# Fitting a minibinder to a DUF306 domain-containing protein

The target was a DUF306 domain-containing protein from Flavobacteriales, possibly just one domain of it: MPDKNPSIQRQWMLVSLDGFSRDQLIAHKAEINLTGKMEKGKIQGSAYMGCNQMSFTSEFKNGGTLKISKGVSTMKACQDMHLETSFQKEFETMTKYTVEGHFLTLSDDQGNTMKFVAADWD

The starting design was an 89-residue minibinder: ENYKVIENENEVIFFVKSGEYYNIIVLFGKSKYKKKRKKEFKKLLKKAKKALKKGDKDKFYDTINEMYDKGFGKPDNSITEEEYEKEIQ

Backbone model:
């Protein structure tokens, strides 16, 4: 049973989410962080979409199945909250993933996707 | 419309325009607080309303965050302009 997955345990910058331009995602510094230690196939992760820091537990299973469990979030009011709201709504419903080089794609059962690029890609 | 405030004894709801969306900010209403906290709530609420009326959004959000820190608020959300229009009717 592997205790790490280097292709996934990276910092991931959000570059595609339906309803948002790439410029909007960049301006919010939108990211998830999966560099945490893997224990029993689970990675404690965090997400930032411009306002609150949000935590989660994730399990990236063989065969491309993904399980995400909501953690805690800071409670802060910001002027621009729409990306964070939209991300939270869709992120918890993601059930599948693919990793191709420095790109991570998450998807749900309805074909909605989120796409990321590794922040440490040179 | 740049903002709307709906207030009753149980809650205060701000709808504040941000681009094509409205942020929804919900505070627990004054009926939830005893004497000393009720006075503090009213003071901060007045400050927030004044800032919003002036269009000083930085001061408004700073005040809301102070209110969250003191336990006066609920987690907030955002809605589309279309959803806002249905909500206001």
């Amino acid at each position: 049973m592997p205790d790490k997955n280097p292709s996934i345990q990276r910092q991931w910058m959000l570059v595609s989410l339906d309803g948002f331009s790439r410029d909007q995602l960049i301006a919010h510094k939108a990211e998830i962080n999966l560099t945490g230690k893997m224990e029993k196939g689970k990675i404690q992760g965090s997400a930032y979409m411009g306002c609150n820091q949000m935590s989660f537990t994730s399990e990236f299973k063989n065969g491309g199945t993904l399980k995400i469990s909501k953690g805690v979030s800071t409670m802060k009011a910001c002027q621009d909250m729409h990306l964070e709201t939209s991300f939270q709504k869709e992120f918890e419903t993601m059930t599948k993933y693919t990793v191709e080089g420095h790109f991570l794609t998450l998807s749900d059962d309805q074909g909605n996707t989120m796409k990321f690029v590794a922040a440490d890609w040179d | 419309e740049n903002y709307k405030v709906i207030e009753n004894e149980n809650e205060v709801i701000f709808f504040v325009k941000s681009g094509e969306y409205y942020n929804i900010i919900v505070l627990f209403g004054k009926s939830k607080y005893k004497k000393k906290r009720k006075k503090e709530f009213k003071k901060l609420l007045k400050k927030a309303k004044k800032a919003l009326k002036k269009g000083d959004k930085d001061k408004f959000y700073d005040t809301i965050n102070e209110m969250y820190d003191k336990g006066f608020g609920k987690p907030d959300n955002s809605i589309t302009e279309e959803e806002y229009e249905k909500e206001i009717q």

The site centered on a target loop running from M75 to M81, with the helical residues H82 and T85 alongside. The binder's second helix laid Y61, N65 and Y68 against this loop, while its S18, N23 and N65 hydrogen-bonded to the loop's backbone. Binder Y21 met target H82.

Every structure and outcome here was computed, and none was measured. Each design was compared with the baseline, the best design up to that point. Swaps always name binder residues.

## Y21T/Y61M

The calculation strongly disfavored Y21T/Y61M. Binder Y21 had packed against and hydrogen-bonded to target H82, and binder Y61 had covered target A77, C78 and Q79. With both rings gone, the binder could not be placed reliably, and the starting design remained the baseline.

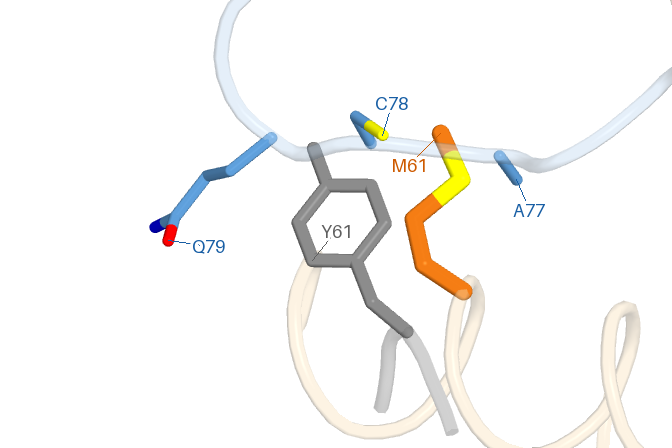
Y61M beside target A77, C78 and Q79, with the old side chain gray, the new one orange and target residues blue. In every panel, a dashed line is a polar contact in that particular model; the description keeps to bonds found in a majority of the models.

## D76Q/S78V

Predicted affinity was higher with D76Q/S78V, which became the baseline. On the binder's fourth strand, D76 had only grazed target M81. The longer, neutral glutamine packed against target A77 and M81 and hydrogen-bonded to the backbone of target C78. Valine moved position 78 from target H82 to M81 and T85, while binder N23 lost its packing on that methionine. Either swap may have supplied the gain.

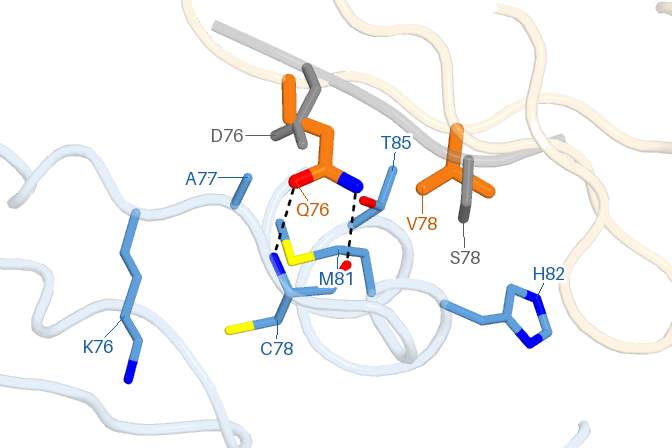
S78V and D76Q among target K76, A77, C78, M81, H82 and T85.

## Y21D/N23Y/I25Y/N65D

Y21D/N23Y/I25Y/N65D gave far lower predicted affinity. Binder I25 had no stable contact, but the other three residues had hydrogen-bonded to target H82, Q79 and A77. No dependable complex emerged, perhaps because those bonds were disrupted together.

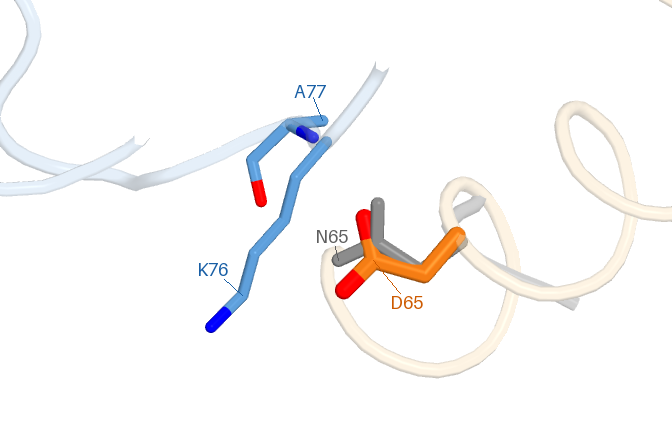
N65D overlaid on the earlier design's pose, near target K76 and A77.

## Y21R/Y61H

Y21R/Y61H was disfavored by the calculation. Arginine kept the hydrogen bond and packing with target H82, and histidine still lay against target A77, C78 and Q79. The contacts did not explain the loss.

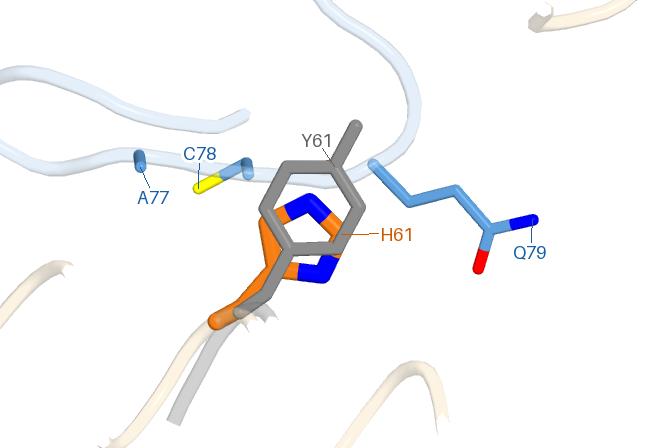
Y61H beside target A77, C78 and Q79.

## Y21N/K74I

Predicted affinity fell sharply with Y21N/K74I. On the binder's third strand, the short asparagine hardly reached target H82, while position 74 skimmed target M75 both before and after. Losing the tyrosine seemed the likelier cause.

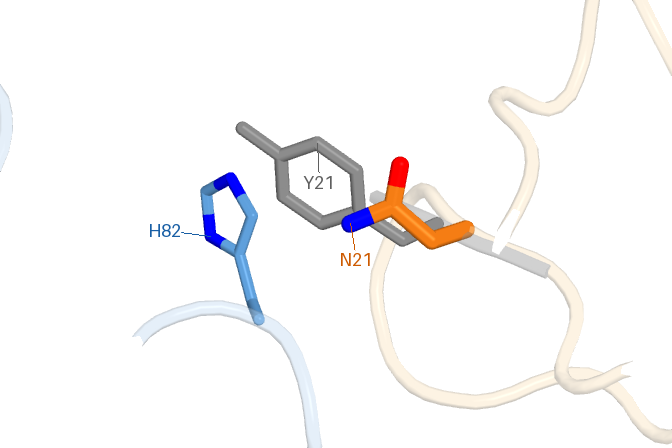
Y21N next to target H82.

## N8G/E40L/K43E/I88V

The calculation favored N8G/E40L/K43E/I88V, and all four swaps joined the baseline. They sat in a binder loop and in the first and third helices, with no lasting target contact before or after. An effect on the binder's own fold was possible, but the interface offered no explanation.

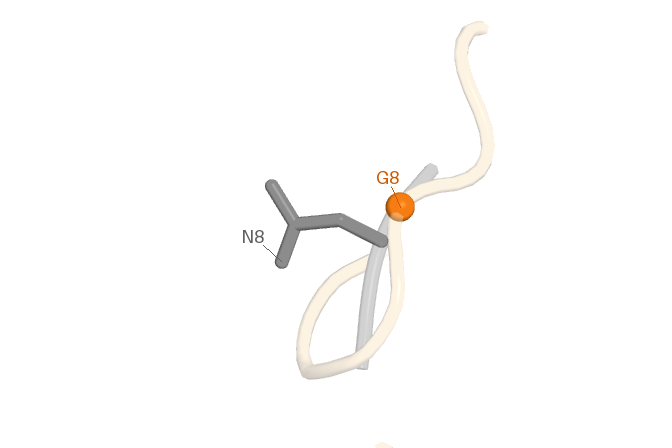
N8G, with no target residue close enough to draw.

## I64M/V78N

With I64M/V78N, predicted affinity was lower. Binder position 64 stayed at the fringe of target A77, while position 78 traded target M81 for T85. Binder D58 gained a hydrogen bond to target Q79, but binder K57 and N65 lost packing on target Q79 and K76, respectively. A polar amide may have suited the methionine less than valine did.

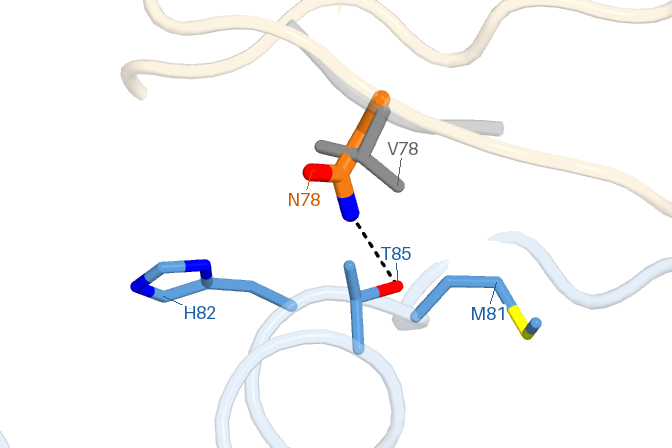
V78N near target M81, H82 and T85.

## Y21S/N65E/K74V/V78Q

Y21S/N65E/K74V/V78Q was heavily disfavored by the calculation, which left the binder's position uncertain. The swaps replaced residues that had held target H82, K76, A77 and M81. Charged glutamate, unlike asparagine, could not donate a hydrogen bond to a backbone carbonyl, one of several possible costs.

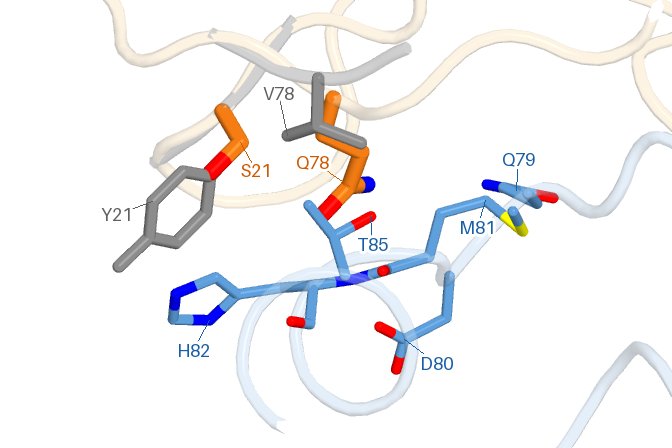
V78Q and Y21S overlaid on the earlier design's pose, near target Q79, D80, M81, H82 and T85.

## Y21N/P75K

Y21N/P75K lowered predicted affinity. This time binder N21 kept the hydrogen bond to target H82, though without the ring's packing. Binder position 75 exchanged packing on target M75 for a hydrogen bond to target S73. Polar contacts apparently did not make up for the lost packing.

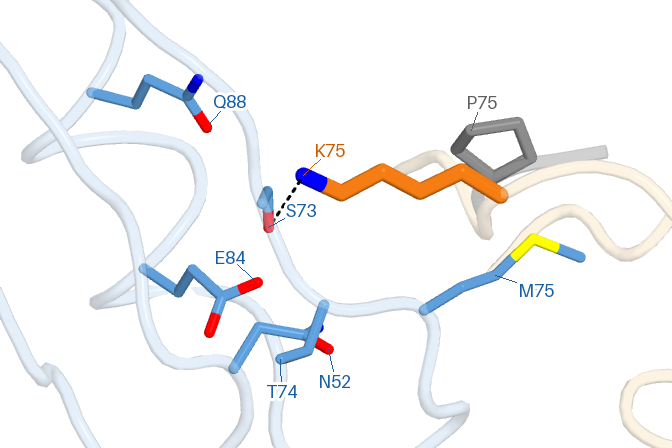
P75K with nearby target residues, including S73, T74 and M75.

## Y61H/N65L

Modelled affinity was much lower for Y61H/N65L, and no trustworthy arrangement was found. Both original residues had gripped the loop around target A77. Histidine at 61 had preserved its contacts earlier, so suspicion fell on leucine, whose side chain could not replace the hydrogen bond from binder N65.

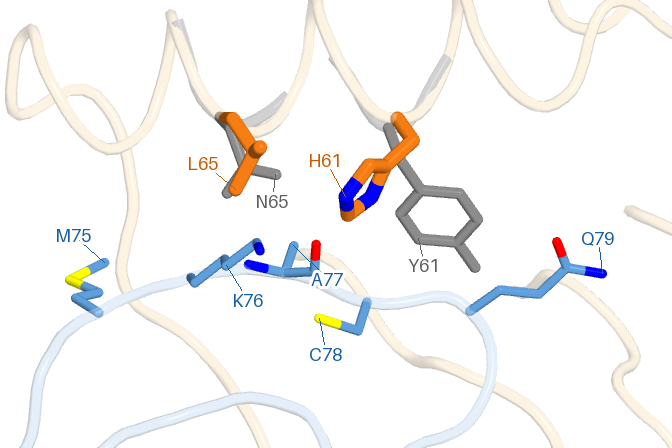
Y61H and N65L overlaid on the earlier design's pose, along target M75 through Q79.

## Y21F/N65Q/G73K/K74R

The calculation strongly disfavored Y21F/N65Q/G73K/K74R and could not settle on a complex. Binder G73 and K74 had only brushed target M75. Removing the hydroxyl at 21 and lengthening the amide at 65 may have upset the bonds to target H82 and A77, although replacing a flexible loop glycine could also have mattered.

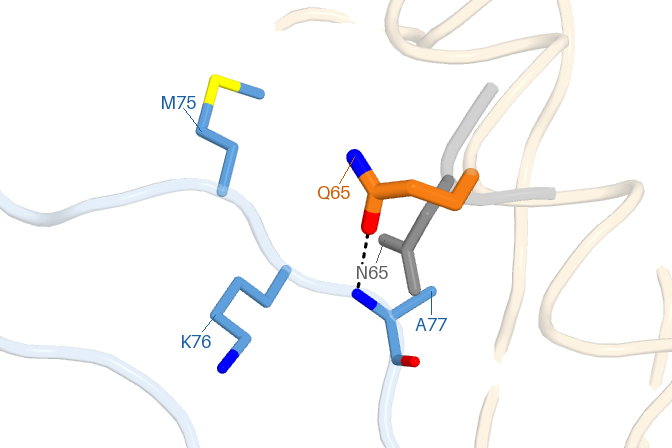
N65Q beside target M75, K76 and A77.

## I64Y/G73F

I64Y/G73F sent predicted affinity far lower, with no reliable placement. The old residues had scarcely met target A77 and M75. Two large rings may have crowded the interface or strained the binder's fold.

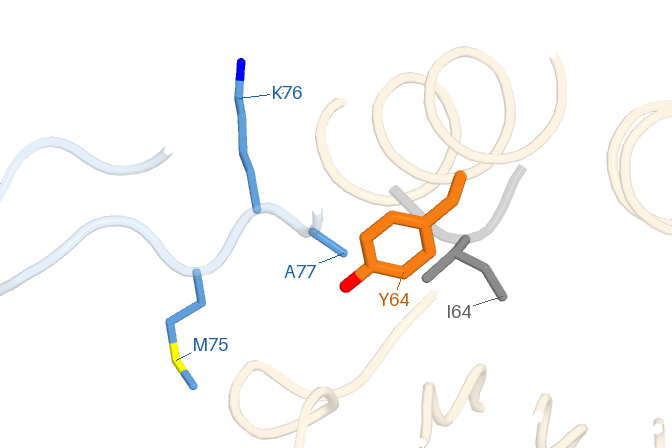
I64Y near target M75, K76 and A77.

## N65V/Y68R/K74Y/V78I

For N65V/Y68R/K74Y/V78I, computed affinity was far lower. Binder N65 had bonded to the backbone of target A77, and binder Y68 had spanned target M75 through A77. That amide and ring were now gone, but the model was too uncertain to show new contacts or single out a swap.

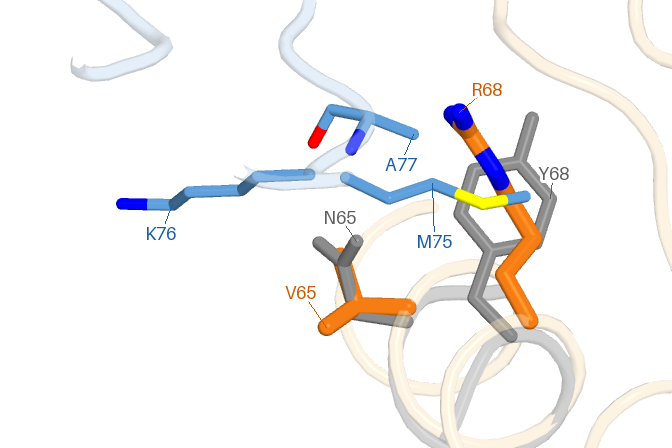
Y68R and N65V overlaid on the earlier design's pose, beside target M75, K76 and A77.

## Y68F/Q76F

The pair Y68F/Q76F was disfavored by the calculation. Binder F68 kept target A77 but lost target M75 and K76. Binder F76 made no steady contact, giving up glutamine's packing and backbone bond, and binder N65 and P75 also lost packing. The missing polar groups may have helped seat the binder.

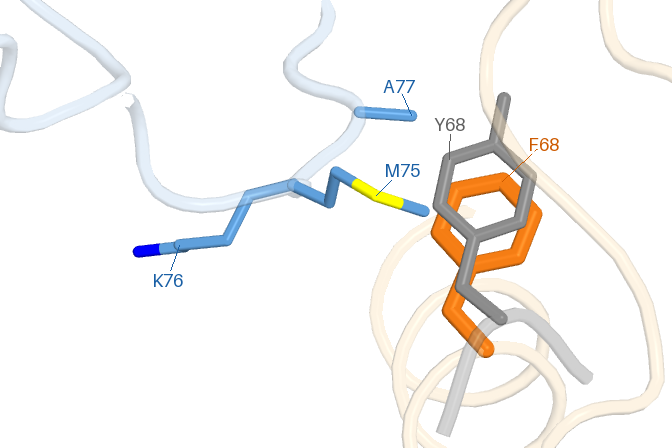
Y68F next to target M75, K76 and A77.

## Y21I/Y61Q/Y68F/Q76V

Predicted affinity dropped steeply with Y21I/Y61Q/Y68F/Q76V. The three tyrosines and the glutamine had covered the site from target M75 to H82. No convincing complex formed without them, plausibly because so much of the contact surface changed at once.

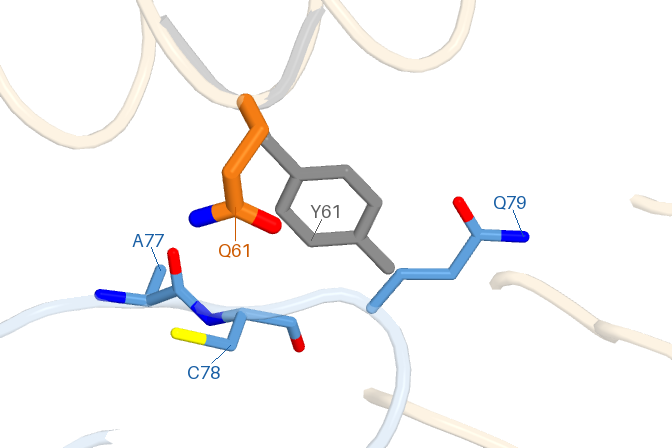
Y61Q overlaid on the earlier design's pose, near target A77, C78 and Q79.

## I24S/P75Y

I24S/P75Y was favored by the calculation and became the baseline. Binder position 24 had no steady target contact either way, and tyrosine at 75 only grazed target M75, where proline had packed. Binder Q76 moved its backbone bond from target C78 to K76 and lost packing on target A77. Binder N23 regained target M81, while binder N65 lost target K76. The benefit may therefore have come indirectly, through a shift in seating.

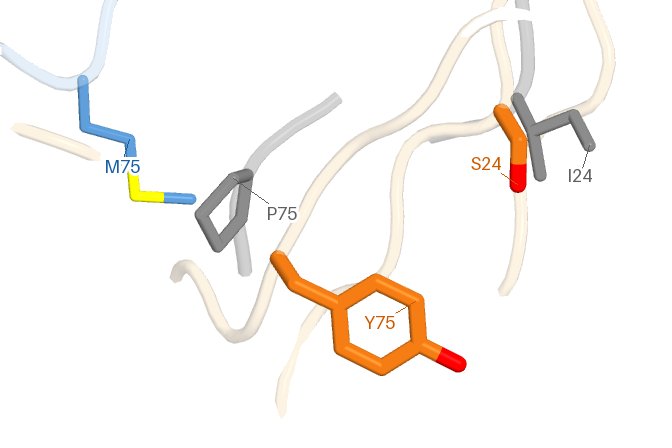
P75Y and I24S with target M75.

## K57Y/Q76L

K57Y/Q76L had much lower predicted affinity. Binder position 57 still packed against target Q79. Leucine at 76 lay against target A77 and M81 but lost glutamine's bond to the backbone of target K76, and binder N23 and Y68 each lost some packing. The missing amide was a plausible cause.

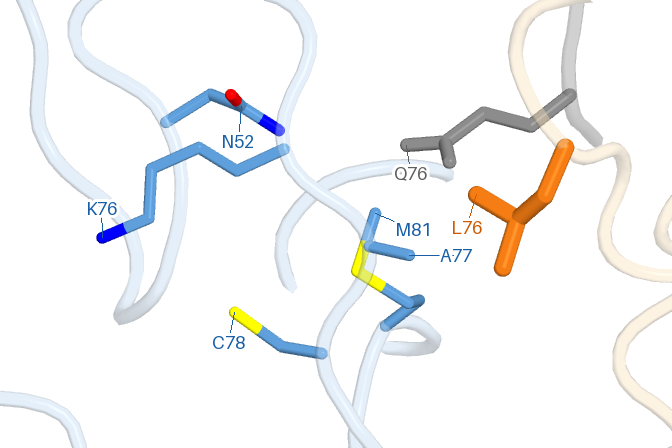
Q76L among target N52, K76, A77, C78 and M81.

## The resulting binder

The best design combined D76Q/S78V, N8G/E40L/K43E/I88V and I24S/P75Y, and its predicted affinity was far higher than the start's. Its interface was modelled with confidence.

Its sequence was: ENYKVIEGENEVIFFVKSGEYYNSIVLFGKSKYKKKRKKLFKELLKKAKKALKKGDKDKFYDTINEMYDKGFGKYQNVITEEEYEKEVQ

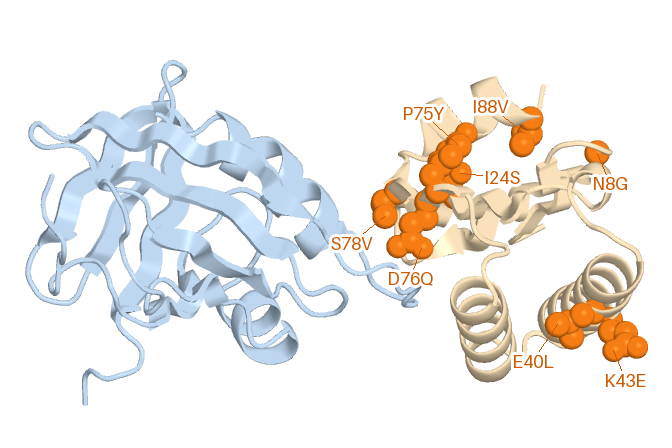
The whole final complex, with the target pale blue, the binder pale orange and side chains that differ from the start as orange spheres.

## What this target wanted

The predictions favored a binder that hydrogen-bonded to the target loop's backbone and packed around those bonds. Neutral polar residues, the binder's S18, N23, N65 and Q76, supplied the bonds. Binder tyrosines supplied broad surfaces: Y21 against target H82, Y61 against target A77 through Q79, and Y68 against target M75 through A77. A small hydrophobic valine at binder position 78 fitted beside target M81 and T85, and binder K57 rested on target Q79.

Every design that replaced binder Y21, Y61, N65 or Y68 was disfavored, as were those with hydrophobic residues at 76 or larger ones at 73. Because swaps always came in groups, no single residue's contribution was isolated. Taken together, the predictions favored keeping the three tyrosines and the backbone-binding amides, and avoiding charged or purely hydrophobic substitutes for them.